Designing an antibody Fv against a PemK/MazF family toxin

The target is a type II toxin-antitoxin system PemK/MazF family toxin from Chloroflexota: MVSLVARHSGAERLTMVGDIVILPFPYADSADAKPRPTVLLADVGNGRYADWIVCPVTTSKIPHLRAIPISPADLLAGSLDPDSKVRPDRLATLAESRFGNTVARLTDAKLAEILAAVRSQF

The starting Fv, with heavy (HC) and light (LC) chains each numbered sequentially: VH: EVQLVESGGGLVQPGGSLRLSCAASGFTSDYVYIHWVRQAPGKGLEWVAEFNPRYGTTYYADSVKGRFTISADTSKNTAYLQMNSLRAEDTAVYYCARSVDARKNFNRYWAFPYWGQGTLVTVSS VL: DIQMTQSPSSLSASVGDRVTITCRASQSIMGFLAWYQQKPGKAPKLLIYSSSNLQSGVPSRFSGSRSGTDFTLTISSLQPEDFATYYCQQHFTPPYTFGQGTKVEIK

All structures and effects described here are computed, and none comes from a binding measurement.

The first trial puts histidine in place of HC Asn107, tyrosine in place of HC Arg108 and aspartate in place of HC Trp110. The asparagine has no steady contact, while the arginine rests on target Thr102 and the tryptophan on target Asn101. Predicted affinity decreases, so the starting design remains the baseline. The Fv shifts and the histidine reaches target Gly78, but the other two side chains only graze Asn101, and that lost packing may be the cost.

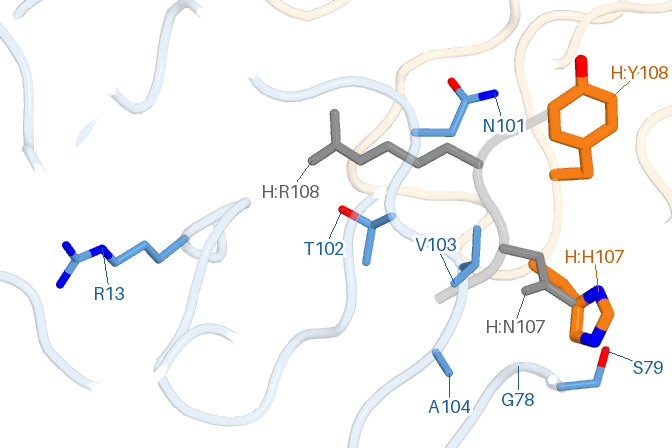
HC Arg108 to tyrosine and Asn107 to histidine near target Gly78, Asn101 and Thr102, with old side chains gray, new ones orange and target residues blue. Each close-up shows one of several predicted models, with close polar atoms joined by dashes; the text counts only contacts that most of the models share.

Trial 2 places arginine at HC Gly56, which has no steady contact, and tryptophan at LC Phe92, which lies against target Ile22 and Pro35. Predicted affinity decreases sharply, and the complex cannot be modelled reliably. Either added bulk could crowd the interface.

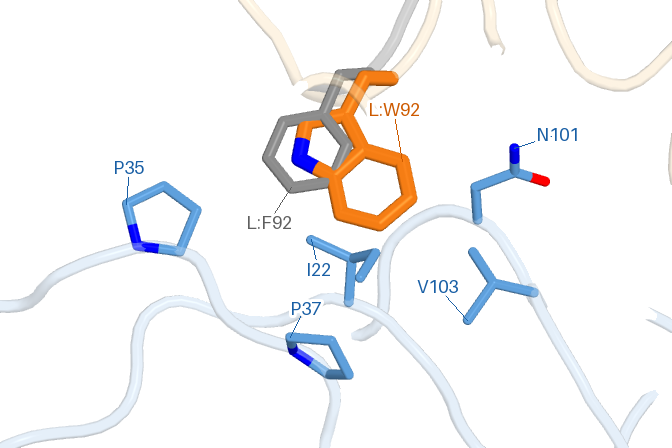
LC Phe92 to tryptophan, with target Ile22 and Pro35.

Trial 3 has tyrosine in place of both HC Pro53 and HC Arg108, lysine in place of HC Tyr55 and leucine in place of LC Phe32. On the target, the proline touches Leu4 and Val5, the arginine Thr102 and the phenylalanine Val103, while Tyr55 hydrogen-bonds to Glu96 and leans on Ser97. The result is a decrease in predicted affinity. With four contacts disturbed and no dependable pose, the cause is unresolved.

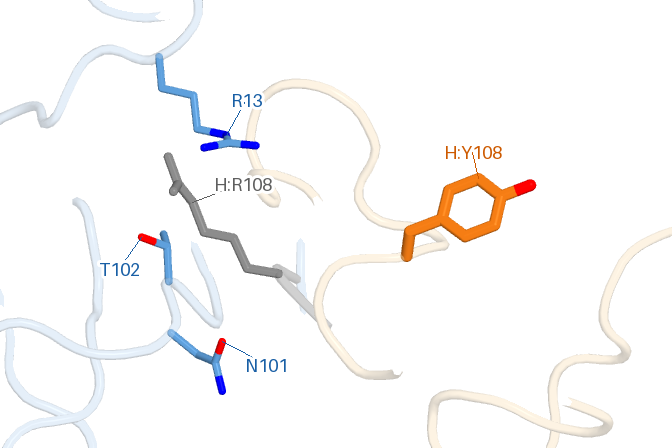
HC Arg108 to tyrosine, with target Asn101 and Thr102.

Trial 4 repeats histidine at HC Asn107 and aspartate at HC Trp110, adding serines in place of HC Asp30 and Arg54. Those last two only brush the target, the aspartate at Glu12 and the arginine at Ala6, Arg13 and Glu96. Predicted affinity is essentially unchanged, and the baseline stays. The pose moves and none of the new residues holds a contact, suggesting that the old contacts contribute little.

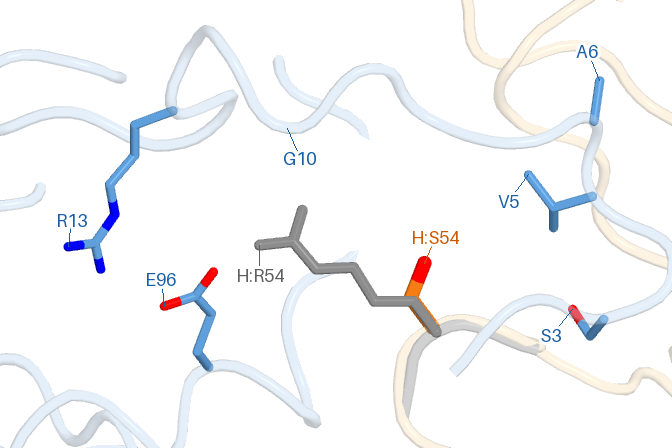
HC Arg54 to serine, with target Ala6, Arg13 and Glu96.

Trial 5 introduces arginine in place of LC Met30, which sits on target Pro37, Leu80 and Asp81, and valine in place of LC Thr93, which meets target Pro35. A large decrease in predicted affinity follows, with no trustworthy pose. Despite the nearby aspartate, a charge may suit methionine's largely nonpolar patch poorly, though the valine could also contribute.

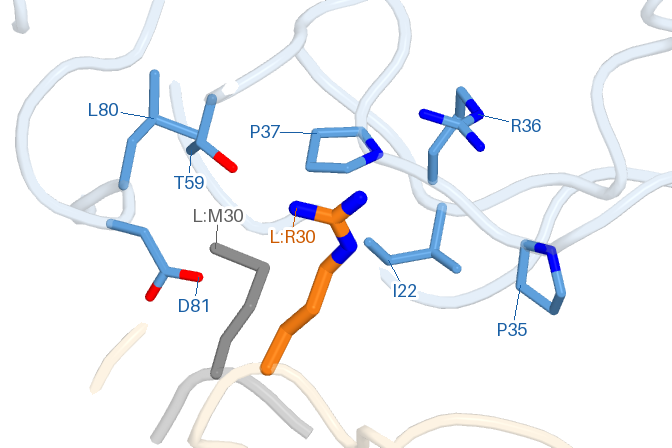
LC Met30 to arginine, with target Pro37, Leu80 and Asp81.

Trial 6 substitutes leucine for HC Pro53, aspartate for HC Phe106 and tyrosine for LC Ser28. The proline contacts target Leu4 and Val5, the phenylalanine covers target Ala77, Thr102, Ala104 and Arg105, and the serine hydrogen-bonds to target Asp81. Predicted affinity decreases steeply, leaving the pose uncertain. Burying a carboxylate where the ring sat is one plausible penalty.

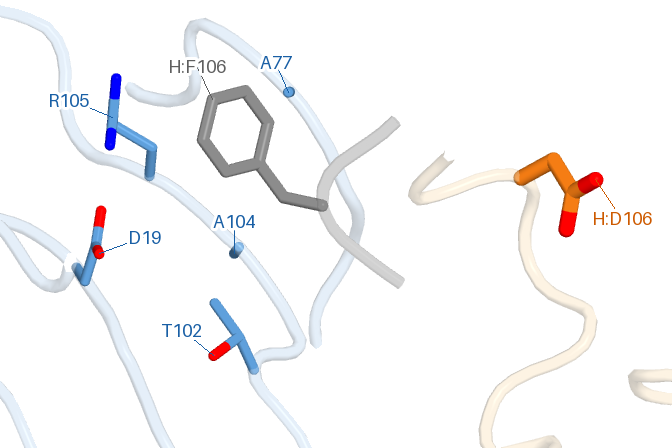
HC Phe106 to aspartate, with target Ala77, Thr102, Ala104 and Arg105.

Trial 7 combines arginine in place of HC Tyr33, tyrosine in place of HC Arg108, glutamate in place of HC Tyr109 and serine in place of LC Thr93. Neither original tyrosine has a steady contact; Arg108 touches target Thr102, and Thr93 target Pro35. Predicted affinity increases, and all four enter the baseline. Arg33 donates a hydrogen bond to the backbone of target Phe99, a possible source of the gain. The serine keeps Pro35, while the new residues at 108 and 109 make no lasting contact.

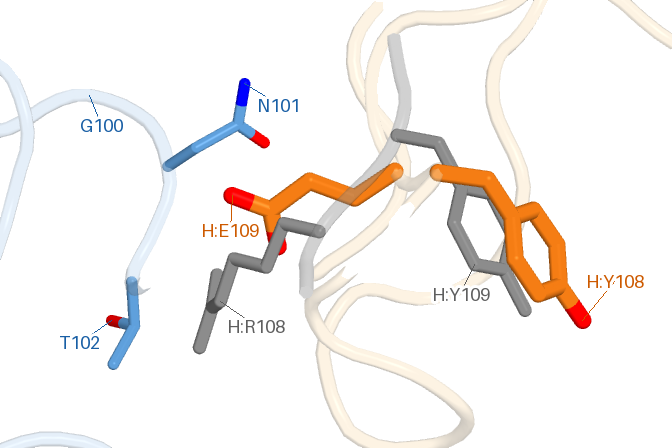
HC Arg108 to tyrosine and Tyr109 to glutamate, with target Gly100, Asn101 and Thr102.

Trial 8 puts glutamate in place of HC Asp30, isoleucine in place of HC Arg54, aspartate in place of HC Tyr55 and arginine in place of LC Ser93. Asp30 grazes target Arg7 and Ser93 touches target Pro35. Arg54 now forms a salt bridge with target Glu96, which also accepts a hydrogen bond from Tyr55. Predicted affinity decreases greatly, and no reliable pose emerges. Removing a positive charge and adding a negative one beside Glu96 could well be repulsive.

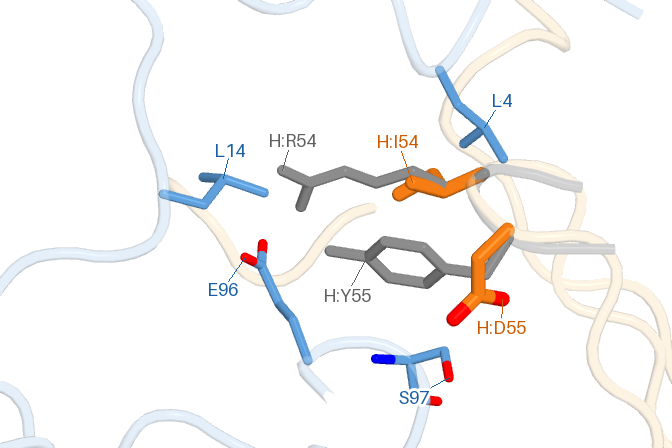
HC Arg54 to isoleucine and Tyr55 to aspartate, with target Glu96 and Ser97.

Trial 9 brings aspartate in place of HC Trp110, leucine in place of LC Phe32 and tyrosine in place of LC Ser93, residues that touch target Asn101, Val103 and Pro35 respectively. Predicted affinity increases, and all three are kept. In a shifted pose, the aspartate and leucine both meet Asn101. Tyr93 spreads across target Ile22, Leu23, Pro24, Pro35 and Gly100 and hydrogen-bonds to the backbone of target Arg98. A ring with a polar tip suits this mostly nonpolar surface and probably helps, although it is not tested alone.

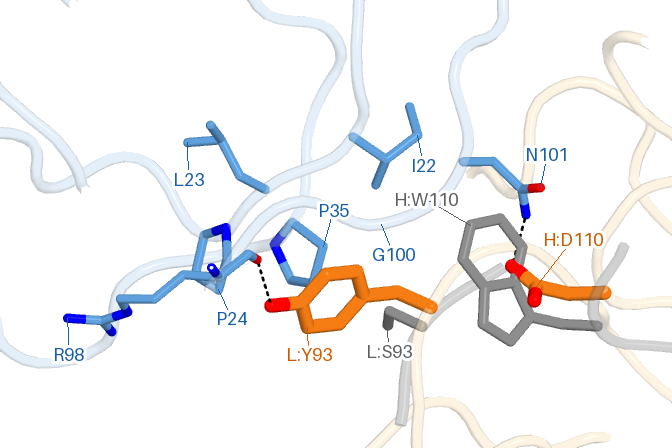
LC Ser93 to tyrosine and HC Trp110 to aspartate, with target Ile22, Pro24, Pro35, Arg98 and Asn101.

Trial 10 sets lysine in place of HC Tyr55, which contacts target Tyr49, Glu96 and Ser97, and leucine in place of HC Asp101, which has no steady partner. Again predicted affinity increases, and the pair joins the baseline. The lysine only skims target Leu14, Thr15, Glu96 and Gly100, and the leucine holds no contact. The benefit may be indirect: as the Fv resettles, HC Tyr31 leaves Leu14, but HC Tyr59 and LC Gln27 gain hydrogen bonds to the target backbone at Ser97 and Pro35 respectively.

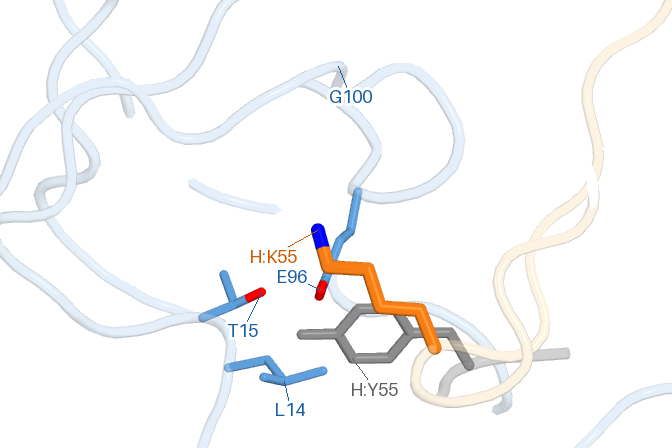
HC Tyr55 to lysine, with target Leu14, Thr15, Glu96 and Gly100.

Trial 11 uses aspartate in place of HC Asn52, which has no steady contact, and tryptophan in place of HC Tyr59, which hydrogen-bonds to the backbone of target Ser97, Arg98 and Phe99. An increase in predicted affinity carries both forward. The aspartate stays clear of the target, while the indole lies against Arg98. The pose also shifts, letting HC Asn107 pair backbone to backbone with target Thr102. Together these contacts may outweigh the lost hydrogen bonds.

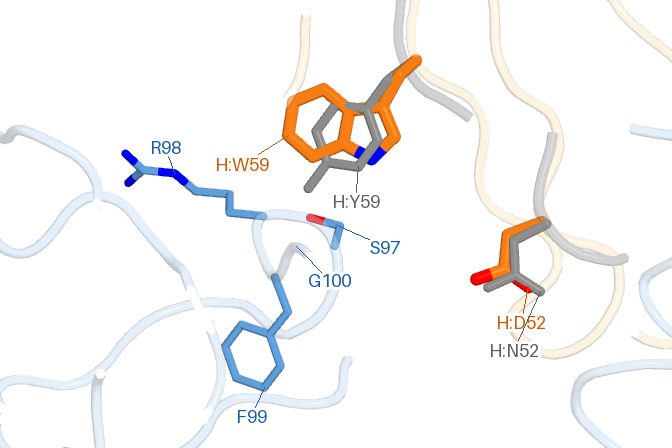
HC Tyr59 to tryptophan and Asn52 to aspartate, with target Ser97, Arg98 and Phe99.

Trial 12 has serine in place of HC Tyr31, now without a steady contact, and lysine in place of HC Asn105, which brushes target Leu14 and Arg105. Predicted affinity holds level, and neither is retained. HC Lys55 settles onto Leu14, but the serine has no partner and the new lysine only grazes Arg105, as expected of peripheral positions.

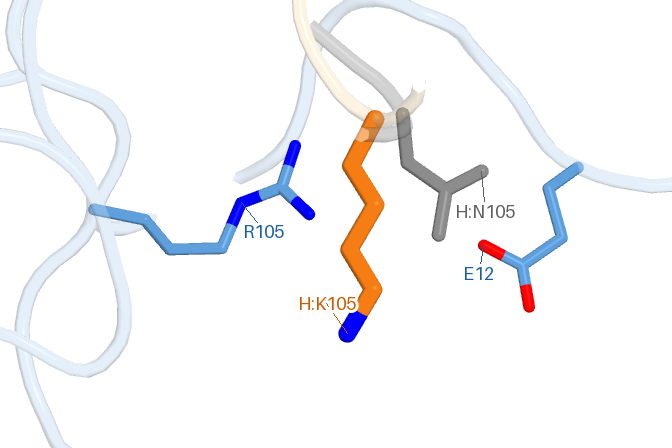
HC Asn105 to lysine, with target Glu12 and Arg105.

Trial 13 puts serines in place of HC Asp30 and Tyr31, neither of which engages the target. There is no appreciable change in predicted affinity or in contacts, so the baseline stands.

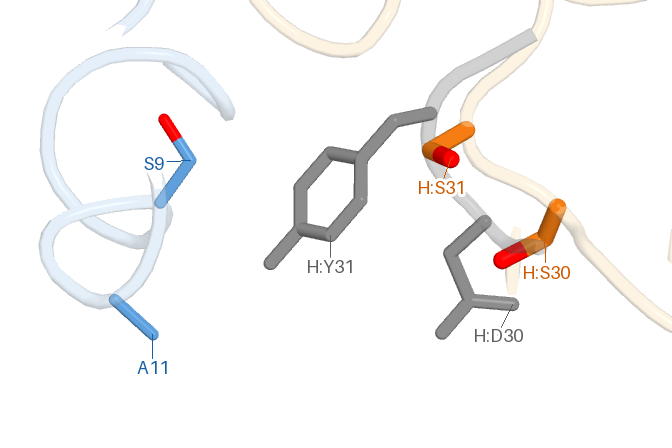
HC Asp30 and Tyr31 to serine, with target Ser9 and Ala11.

Trial 14 takes serine in place of HC Tyr31 and Arg54, and tyrosine in place of HC Trp59. Tyr31 is free, Arg54 rests on target Leu14, and Trp59 on target Arg98. Predicted affinity stays about the same, as does the baseline. Both contacts loosen, perhaps offset by HC Phe51 and Ala72 meeting target Leu4 and HC Lys55 meeting target Glu96. Tryptophan therefore seems dispensable at 59.

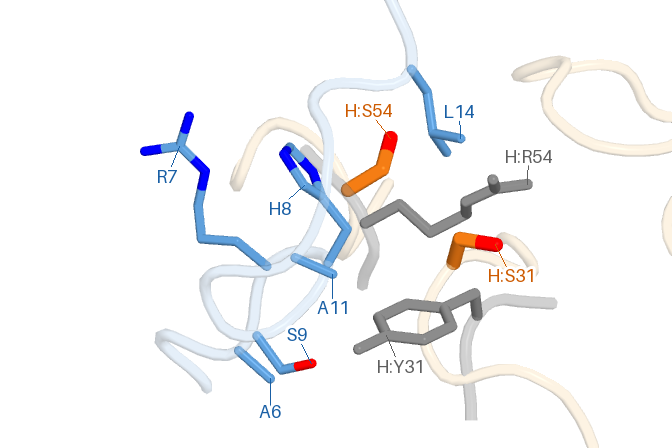
HC Arg54 and Tyr31 to serine, with target His8 and Leu14.

Trial 15 introduces leucine in place of HC Arg33, tyrosine in place of HC Phe51 and phenylalanine in place of LC Met30. On the target, the arginine now hydrogen-bonds to Asn101, Phe51 grazes Met1 and Val2, and the methionine covers Leu80, Asp81 and Val103. Predicted affinity decreases markedly. Neither new HC residue holds a contact, and the LC ring trades Val103 for Pro37. The lost hydrogen bond is a likely cost, though a rigid ring may also fit less well than methionine.

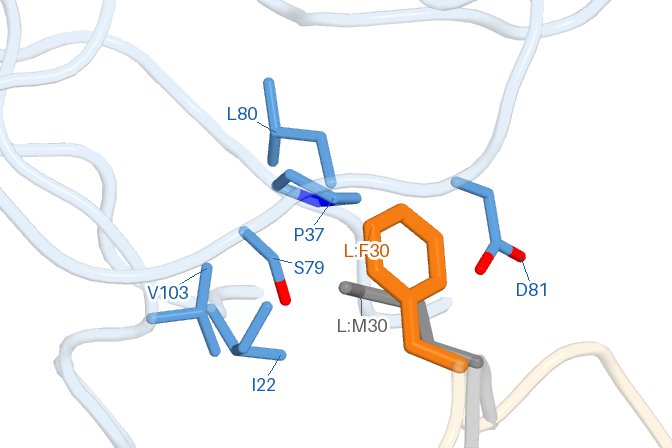
LC Met30 to phenylalanine, with target Pro37, Leu80, Asp81 and Val103.

Trial 16 places valine at HC Tyr31, serine at HC Asn105 and leucine at HC Phe106. The tyrosine is free, the asparagine brushes target Leu14 and Arg105, and the phenylalanine covers target Ala77, Thr102, Ala104 and Arg105. Predicted affinity scarcely moves, and the baseline is kept. Leucine reproduces the ring's contacts, suggesting that nonpolar bulk matters more here than aromaticity.

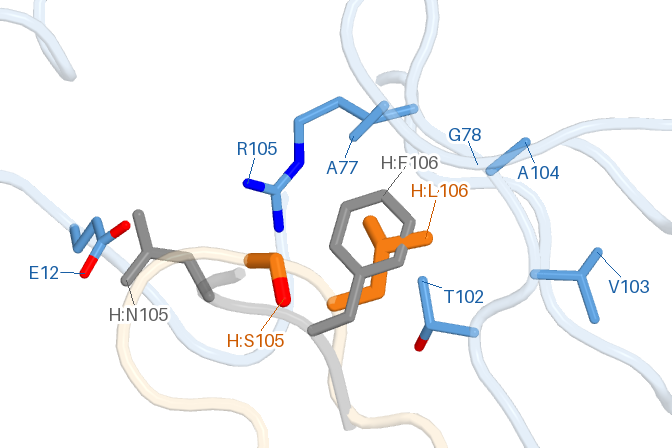
HC Phe106 to leucine and Asn105 to serine, with target Ala77, Thr102, Ala104 and Arg105.

The best design is the one from trial 11, with a confidently modelled interface and predicted affinity far above the start: VH: EVQLVESGGGLVQPGGSLRLSCAASGFTSDYVRIHWVRQAPGKGLEWVAEFDPRKGTTWYADSVKGRFTISADTSKNTAYLQMNSLRAEDTAVYYCARSVLARKNFNYEDAFPYWGQGTLVTVSS VL: DIQMTQSPSSLSASVGDRVTITCRASQSIMGLLAWYQQKPGKAPKLLIYSSSNLQSGVPSRFSGSRSGTDFTLTISSLQPEDFATYYCQQHFYPPYTFGQGTKVEIK

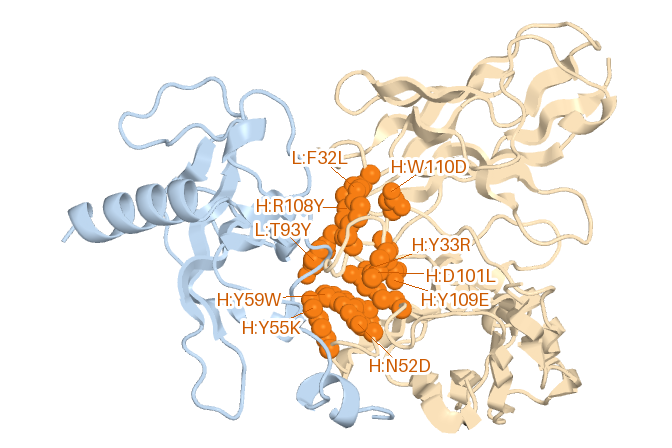
The final complex, with the target pale blue, the binder pale orange and side chains that differ from the start as orange spheres.

Because substitutions come in groups, advice on any single position is an inference. The predictions favor nonpolar cover on the target's hydrophobic patches: LC Phe92 and Tyr93 around Ile22 and Pro35, flexible LC Met30 over Leu80 and Val103, and phenylalanine or leucine at HC 106 against Ala77 and Ala104. They also favor polar partners for the target loop around Asn101, which receives hydrogen bonds from HC Arg33 and the backbones of HC Glu109 and LC His91, while HC Asn107 pairs with Thr102. LC Arg66 supplies a salt bridge to target Asp81, and either tryptophan or tyrosine serves at HC 59, beside target Arg98. HC 30, 31 and 105 appear tolerant.

The predictions argue against combinations that put charge at LC 30, LC 93 or HC 106, enlarge LC Phe92 or Met30, replace HC Pro53, remove HC Arg33 or bring an acid next to target Glu96. Context matters too, since HC Lys55, Tyr108 and Asp110 and LC Leu32 all appear in variants with lower predicted affinity before finding a place in the best design.